# Interface edits in a nanobody against mitochondrial glutaredoxin-2

The starting design was a 124-residue nanobody (VHH), modelled with all three CDR loops against eumetazoan mitochondrial glutaredoxin-2. All structures and outcomes were computed, and none was measured experimentally.

Target sequence: MGKEQARKIVEEAITKDKVVVFSKTYCPYCKMAKGSLDKVGAKYVVIELDNRNDGGAIQDALAEITGARTVPRVFISGKCIGGGSETQNLEKSGQLATMVA

Starting design: EVQLVESGGGLVQPGGSLRLSCAASGFISSLNIMGWFRQAPGQEREFVALILLRPDFTDYSDSAKGRFTISRDNAKNTVYLQMNSLKPEDTGVYFCAATELGTNEFIEESVKYWGQGTQVTVSS

The two are predicted to dock like this:
């Protein structure tokens, strides 16, 4: 999987759906982010990178696009809001509900 | 360097309760995730519960849900595992475990620091 293809996958995903979570199935921070989105009733798409052969290439593309390679990487309306901690903080402040509305 | 010291194990009847403690000392600001694994004789260590040290989040194995509660006393740098409704299947050595910042997984291979373990025996 080339860098160009992985970047295209990320950009198409975040353009197609309002809320996208790049995730790994075993990651507690990913579970936390999804939990925050669930609490505000968000409709979101999950891309589980540990279930894909190109998962590492996608993480590299995420690092280039966002400055961070770690999961979760959470996008709302095409913009990265951060990871699990940032998502939970927005949920607790009430801002997350507004952003996904 | 971080040291983890468990306490609170013992012998208990089925249906009983125990509270395990894990006191962390040393360079504790480097830690990210704390929690518990357990190991019965002849078996692999299995995940029991975790707590994230900065955000407000806990998680449990299927066998622990509804019976066990993990919590933390930040002032004492101590993590607790309250174990209720104990069953003979819960018998084993319980290990406190911790990962360092930069680690987003809580699996045996990602753990940086282990306690010595505390024995929990639930008589049948």
């Amino acid at each position: 999987m080339g860098k160009e293809q992985a970047r295209k996958i990320v950009e198409e995903a975040i353009t197609k759906d309002k809320v996208v979570v790049f995730s790994k199935t075993y990651c507690p921070y990913c579970k936390m982010a999804k939990g925050s989105l669930d609490k505000v009733g968000a409709k979101y798409v999950v891309i589980e990178l540990d279930n894909r052969n190109d998962g590492g290439a996608i993480q590299d593309a995420l690092a280039e696009i966002t400055g961070a390679r770690t999961v979760p990487r959470v996008f709302i309306s095409g913009k990265c809001i951060g990871g699990g901690s940032e998502t939970q903080n927005l949920e607790k402040s009430g801002q997350l509900a507004t952003m996904v509305a | 360097e971080v040291q983890l010291v468990e306490s609170g194990g013992g012998l208990v009847q089925p249906g009983g309760s125990l509270r395990l403690s894990c006191a962390a000392s040393g360079f504790i600001s480097s830690l990210n995730i704390m929690g518990w694994f357990r190991q019965a004789p002849g078996q692999e260590r299995e995940f029991v519960a975790l707590i994230l040290l900065r955000p407000d989040f806990t998680d449990y194995s299927d066998s622990a849900k509804g019976r066990f509660t993990i919590s933390r006393d930040n002032a004492k740098n101590t993590v607790y595992l309250q174990m209720n409704s104990l069953k003979p299947e819960d018998t084993g050595v319980y290990f406190c475990a911790a990962t360092e910042l930069g680690t987003n997984e809580f699996i045996e291979e990602s753990v940086k620091y282990w306690g010595q373990g505390t024995q929990v025996t639930v008589s049948s």

Numbering is sequential along each chain rather than by an antibody scheme, and residues belong to the binder unless marked as the target's. In CDR2, L50, L52, P55 and F57 covered a helical patch formed by target P28, Y29, K31 and M32, while D56 and D59 paired with target K92 and K31, respectively. CDR1 met target Y29, and CDR3 extended to the target's loop residues Y26 and V71. Each mutant was built on and compared with the reference, the best design so far.

## M to V at position 34, P to G at 55, F to I at 57

M34 had no stable target contact, P55 lay against target Y29 and M32, and F57 against target P28, K31 and M32. This mutant was predicted to bind far more weakly than the reference. It could not be placed reliably on the target, and the loss could not be assigned to one edit.

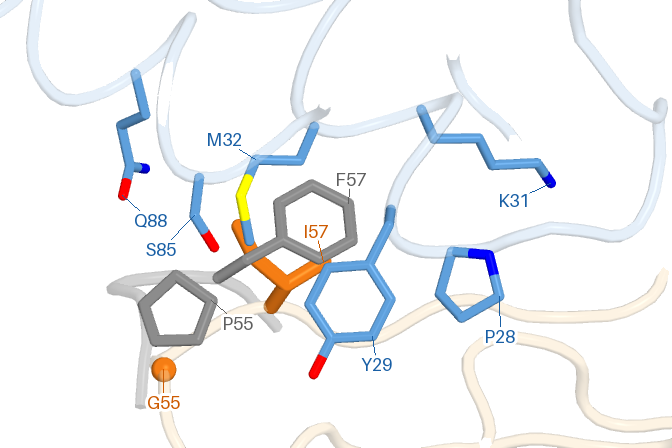
F to I at 57 and P to G at 55 near target P28, Y29 and M32, with old side chains gray, new ones orange and target residues blue. Throughout, dashed lines are the polar contacts of just the one model drawn; the discussion ignores those that don't recur across predictions.

## I to M at position 33, L to M at 52, F to L at 57

I33 touched target Y29, L52 touched target P28 and Y29, and F57 covered the adjoining helical surface. With these edits, predicted affinity fell sharply. No dependable binding mode emerged although all three replacements were hydrophobic, suggesting that shape also mattered.

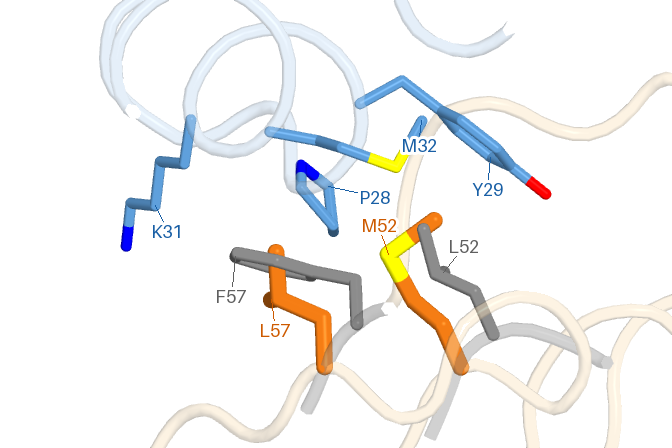
L to M at 52 and F to L at 57 beside target P28, Y29, K31 and M32.

## F to W at position 57, E to N at 105

F57 rested on the helical patch, and E105 lay against target Y26 and hydrogen-bonded to it. In the model, the pair seemed to strongly disfavor complex formation. The binder's placement was uncertain, so either the larger ring or the shorter, neutral amide could have been responsible.

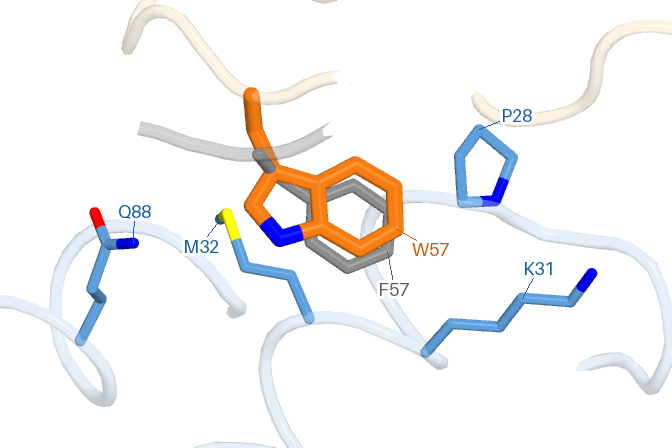
F to W at 57 with target P28, K31, M32 and Q88.

## E to W at position 105

This edit alone removed the glutamate that bonded to target Y26. The mutant showed greatly reduced predicted binding. No reliable complex was obtained, perhaps because the bulky indole fitted poorly beside this target loop.

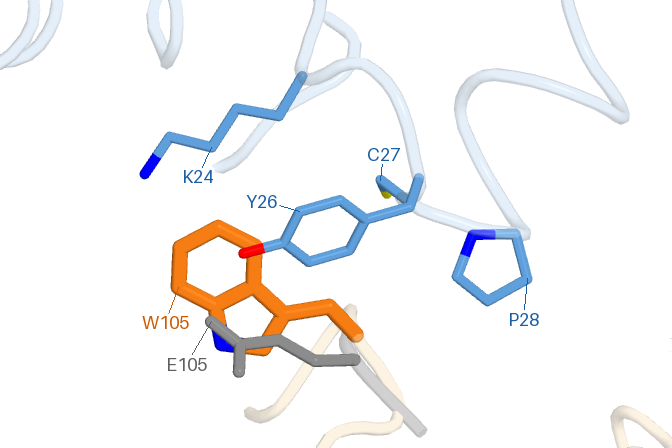
E to W at 105 near target K24, Y26, C27 and P28.

## L to Y at position 52, D to I at 59, T to Y at 103

L52 contacted target P28 and Y29, D59 formed a salt bridge with target K31, and T103 had no persistent contact. Affinity was expected to decrease greatly. The new contacts could not be established, though isoleucine cannot form a salt bridge and tyrosine may have crowded position 52.

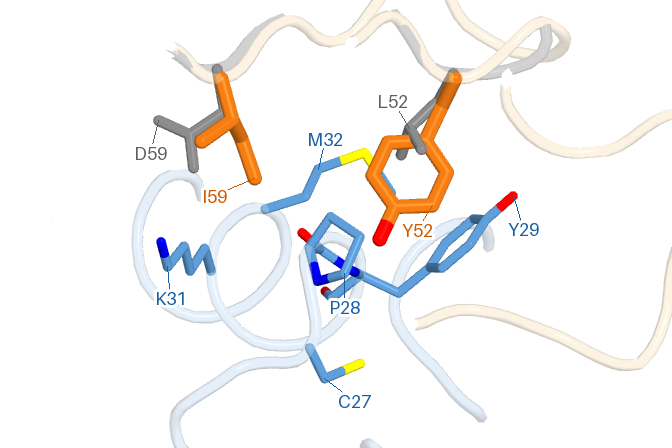
L to Y at 52 and D to I at 59, overlaid on the earlier design's pose near target P28, Y29 and K31.

## D to Q at position 59, E to I at 105

D59 and E105 engaged target K31 and Y26, respectively. The prediction was for much weaker binding. The model gave no trustworthy pose, so the loss of polar contacts at both sites remained only a plausible cause.

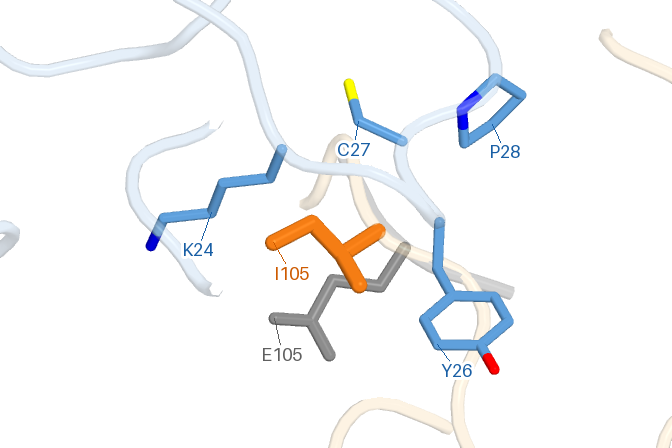
E to I at 105 beside target K24, Y26, C27 and P28.

## P to G at position 55, F to I at 57, N to D at 104

P55 and F57 sat on the helical patch, while N104 touched target Y29 and hydrogen-bonded to the backbone of target V71. This binder was predicted to bind far more weakly. Like the first mutant it had no settled orientation, which cast suspicion on their shared edits at 55 and 57.

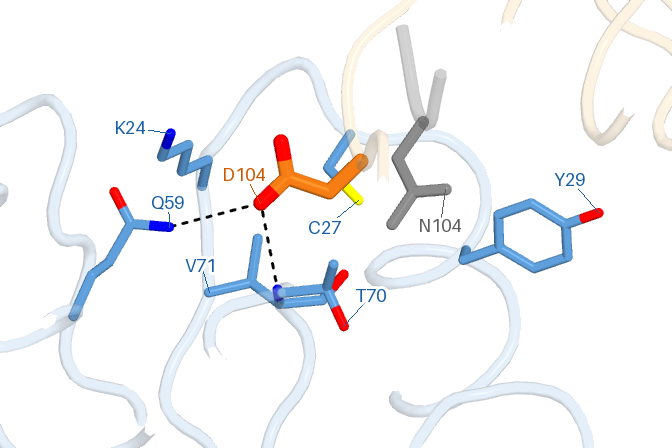
N to D at 104 among target K24, Y29, Q59 and V71.

## D to F at position 56, E to V at 105

D56 made a salt bridge with target K92 and a backbone hydrogen bond to target Q88, and E105 bonded to target Y26. With both edits introduced, computed affinity fell.

F56 kept the backbone bond and V105 still lay against target Y26, but the salt bridge and the hydrogen bond from position 105 disappeared. N32 and P55 also stopped packing against target Y29. The lost polar interactions probably contributed, although the edits were not separated.

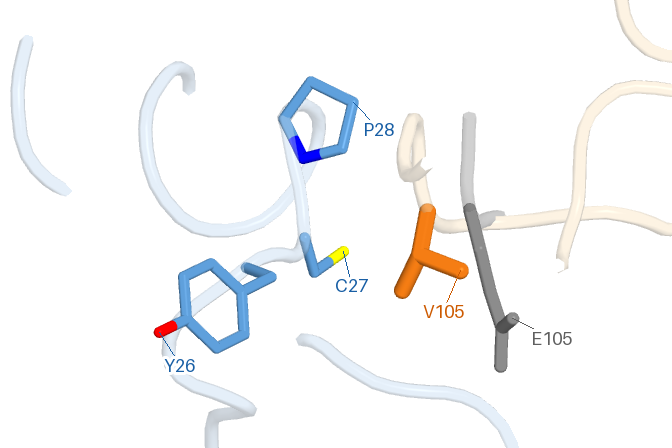
E to V at 105 with target Y26, C27 and P28.

## F to M at position 57, N to I at 104, E to F at 105

F57 covered the helical patch, while N104 and E105 hydrogen-bonded to target V71 and Y26. Relative to the reference, these edits seemed to strongly disfavor the modelled complex. No credible pose was found, possibly because the ring at 57 and two polar CDR3 side chains were removed together.

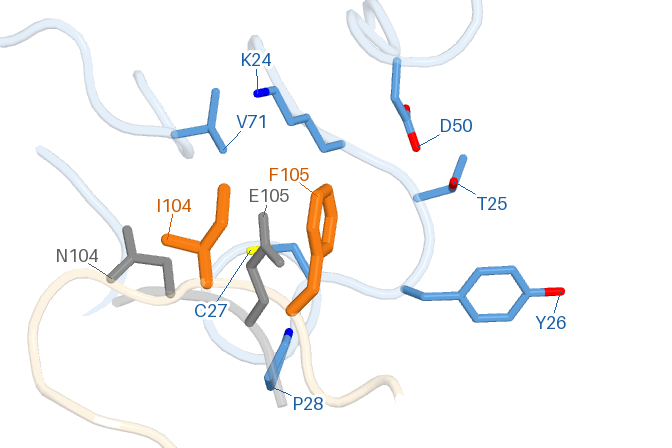
N to I at 104 and E to F at 105 near target K24, Y26 and V71.

## F to I at position 57

F57, which spanned target P28, K31 and M32, was here changed alone. The mutant showed far poorer predicted binding and could not be positioned reliably. A shorter, β-branched side chain probably could not replace the flat ring. This edit could have sufficed to spoil both earlier mutants that carried it.

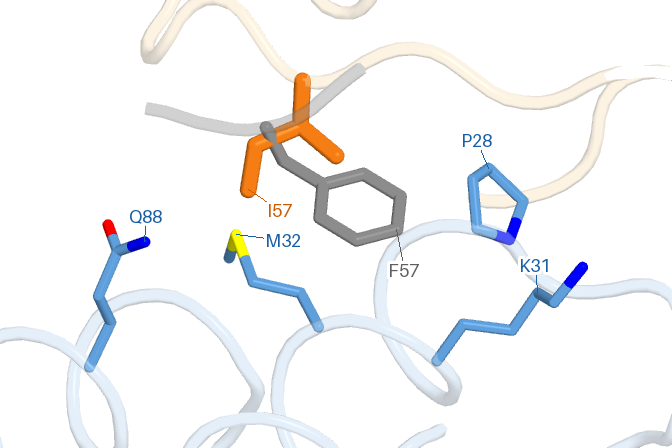
F to I at 57 beside target P28, K31, M32 and Q88.

## N to D at positions 32 and 104

Both asparagines touched target Y29. N32 also hydrogen-bonded to it, and N104 to the backbone of target V71. Affinity was expected to increase, and this mutant became the reference.

D32 preserved its contacts. D104 kept its bond to target V71, packed against that residue, and gained a salt bridge with target K24 and a hydrogen bond to target Q59. F106 formed a backbone-to-backbone bond with target Y26, while I33 lost contact with target Y29. E105 now touched target K24 but lay near the like-charged target D50. The new charge pairing at 104 was the likeliest benefit, though neither edit was tested alone.

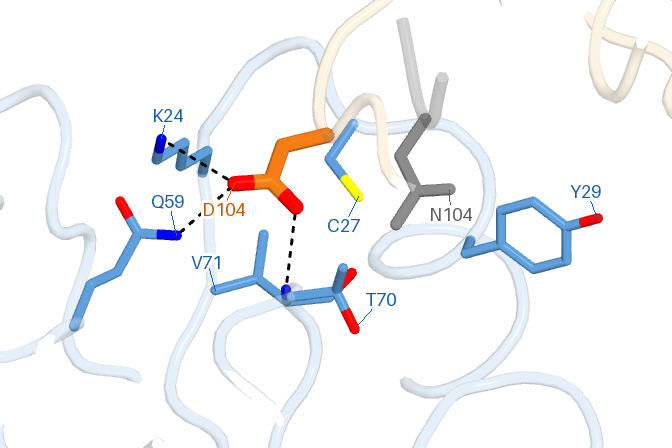
N to D at 104 with target K24, Q59, T70 and V71.

## L to W at position 52

L52 sat against target P28 and Y29. The prediction was for greatly reduced binding. No well-defined complex formed in the model, suggesting that tryptophan was too large for this central position.

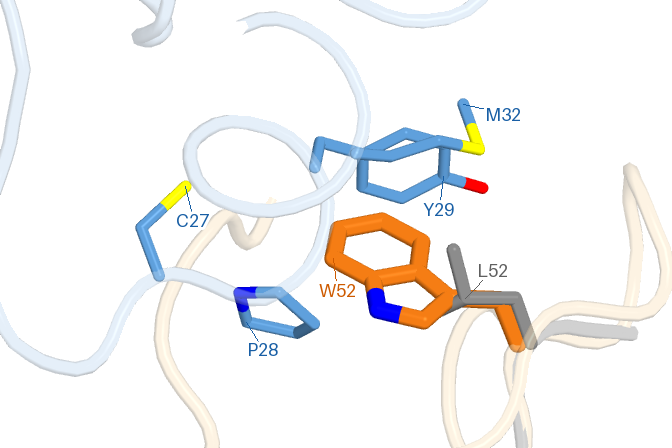
L to W at 52, overlaid on the earlier design's pose beside target P28, Y29 and M32.

## L to I at position 50, D to G at 59, E to D at 105

L50 touched target P28, D59 paired with target K31, and E105 lay against target K24 and Y26, near target D50. This binder was computed to bind far more weakly than the reference. Its contacts were unresolved. Glycine necessarily removed the salt bridge, but the two conservative edits may also have mattered.

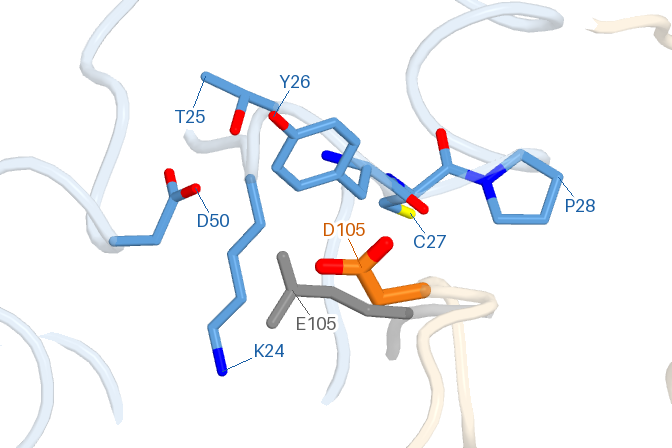
E to D at 105, overlaid on the earlier design's pose near target K24, Y26 and D50.

## L to M at position 52, F to G at 106

L52 contacted target P28 and Y29, while F106 touched target P28 and shared a backbone hydrogen bond with target Y26. With these edits, predicted affinity fell.

M52 kept leucine's contacts and reached target M32, but G106 only grazed target Y26. F57 lost contact with target P28, as did E105 with target K24 and Y26. Glycine may have loosened CDR3, although methionine's share was unknown.

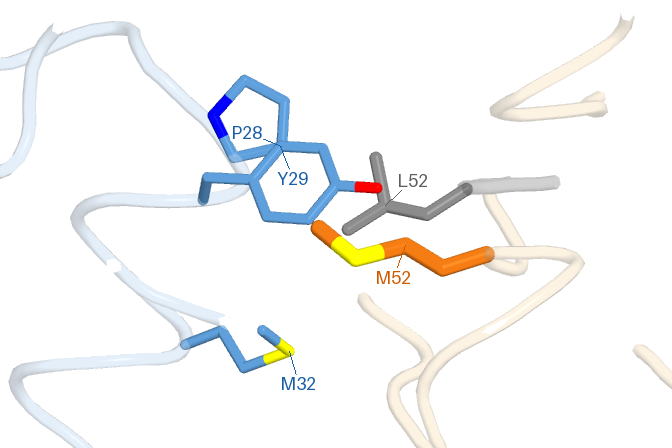
L to M at 52 with target P28, Y29 and M32.

## E to K at position 105, I to T at 107, V to I at 111

E105 touched target K24 and Y26 close to the acidic target D50, I107 touched target Y26, and V111 made no lasting contact. In the model, these edits seemed to favor complex formation, and all three were carried forward.

K105 still rested on target Y26, while neither T107 nor I111 engaged the target steadily. I33 and L52 no longer packed against target P28, nor D104 against target V71. Since packing diminished, relief of the repulsion from target D50 was a plausible explanation, but the lysine was not tested alone.

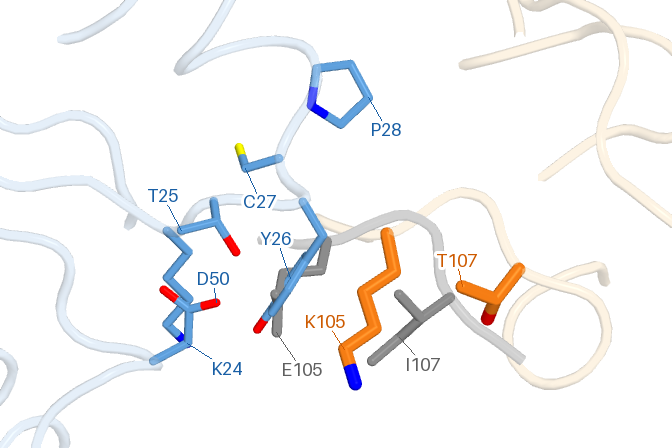
E to K at 105 and I to T at 107 near target K24, Y26 and D50.

## L to I at position 52, F to T at 57

In the new reference, L52 touched target Y29 and F57 still spanned target P28, K31 and M32. The mutant showed severely reduced predicted binding. It lacked a reliable pose, consistent with the earlier cost of a small, β-branched residue at 57, though I52 may have contributed.

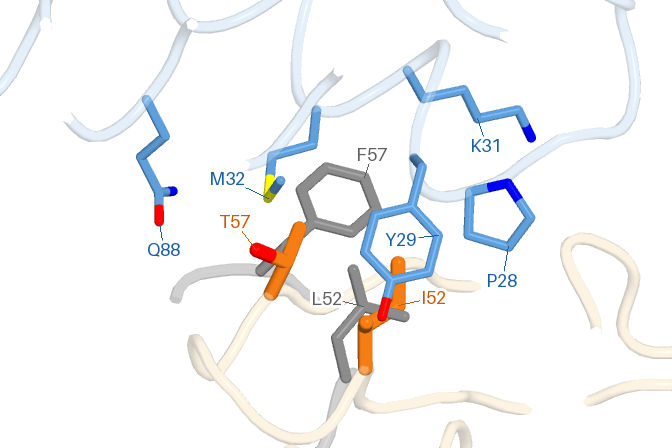
F to T at 57 and L to I at 52, overlaid on the earlier design's pose near target P28, Y29, K31 and M32.

## L to G at position 50

L50 contacted only target P28. Without its side chain, affinity was expected to decrease steeply. G50 made no stable contact, and although L52 regained target P28, this did not compensate. The edit probably left a gap in the hydrophobic cover over that proline.

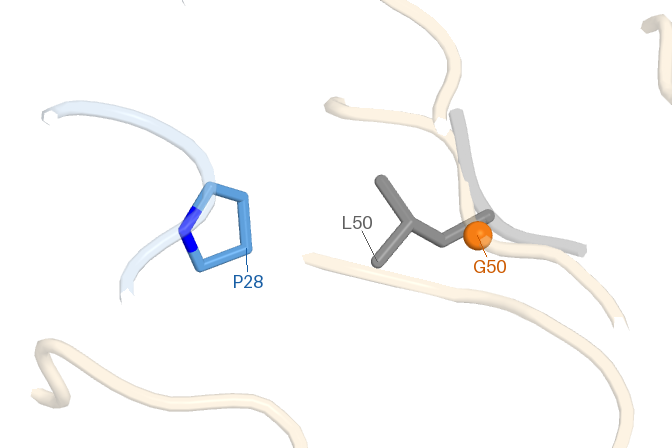
L to G at 50 beside target P28.

## P to H at position 55, F to W at 57, D to K at 104

P55 and F57 lay on the helical patch, and D104 paired with target K24. The prediction was for much weaker binding.

H55 retained proline's contacts and hydrogen-bonded to target S85, W57 retained phenylalanine's, and L52 regained target P28. However, K104 lay against target Y29 with no salt bridge, and D56 lost its links to target Q88 and K92. The lost charge pairs probably outweighed the added contacts.

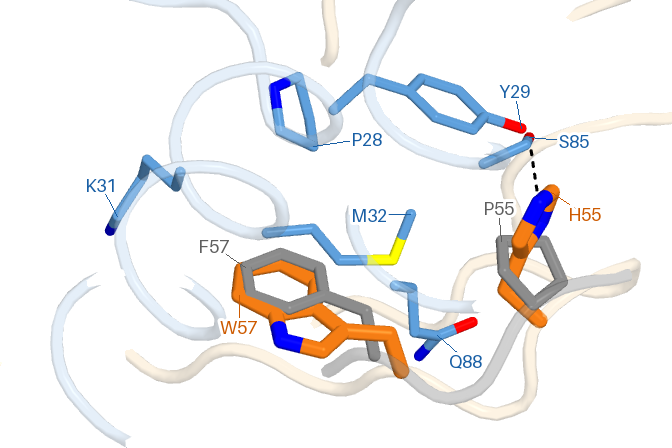
P to H at 55 and F to W at 57 among target P28, Y29, M32 and S85.

## P to G at position 55

P55 rested against target Y29 and M32. This mutant was predicted to bind more strongly than the reference, and the edit was kept.

G55 only brushed target M32 and Q88, but D32 gained a backbone hydrogen bond to target Y29, and I33 and L52 regained target P28. Removing the rigid proline may have let the loops settle more closely. Both earlier mutants with this glycine had also carried the damaging F to I at position 57.

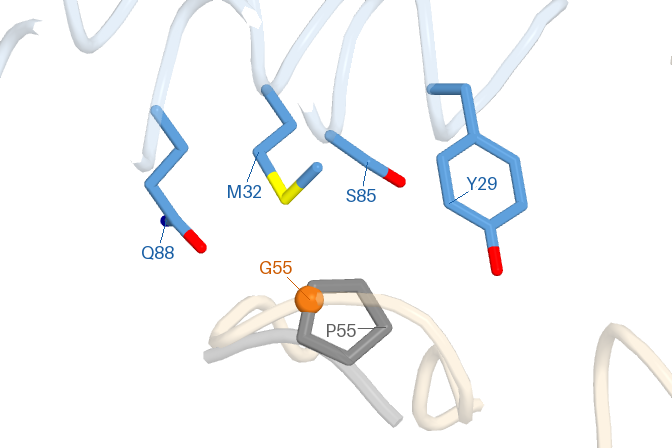
P to G at 55 near target Y29, M32, S85 and Q88.

## The final design and the target's preferences

The last mutant was the best overall, with far better predicted binding than the start and a confidently modelled interface. It carried N to D at positions 32 and 104, P to G at 55, E to K at 105, I to T at 107 and V to I at 111.

Final design: EVQLVESGGGLVQPGGSLRLSCAASGFISSLDIMGWFRQAPGQEREFVALILLRGDFTDYSDSAKGRFTISRDNAKNTVYLQMNSLKPEDTGVYFCAATELGTDKFTEESIKYWGQGTQVTVSS

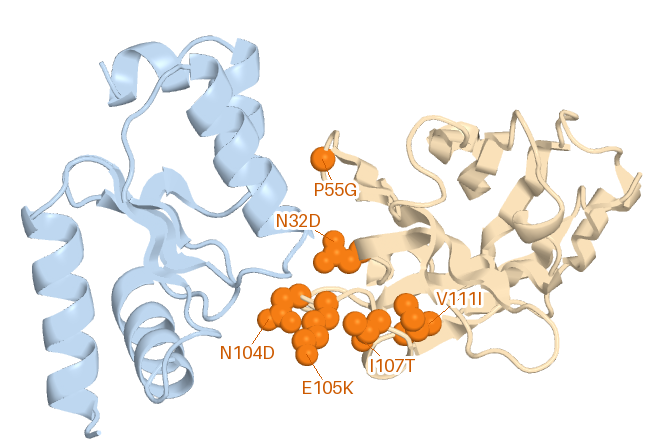
The final complex, with the target pale blue, the binder pale orange and side chains that differ from the start as orange spheres.

The predictions favored a closely fitted hydrophobic core over target P28, Y29 and M32, with leucines at 50 and 52 and phenylalanine at 57, supported by I33. Glycine was preferred to proline at 55. Around this core they favored acidic residues at 56, 59 and 104, facing target K92, K31 and K24, respectively. D32 and R54 supplied hydrogen bonds to target Y29, and R54 also bonded to target S85. Position 105 appeared to suit a side chain such as lysine, which can lie on target Y26 without bringing negative charge near target D50.

The clearest edits to avoid, each predicted to be very costly alone, were glycine at 50, tryptophan at 52 or 105, and isoleucine at 57. Removing the salt-bridging acids or the ring of F106 was also disfavored, although that evidence came only from combined edits.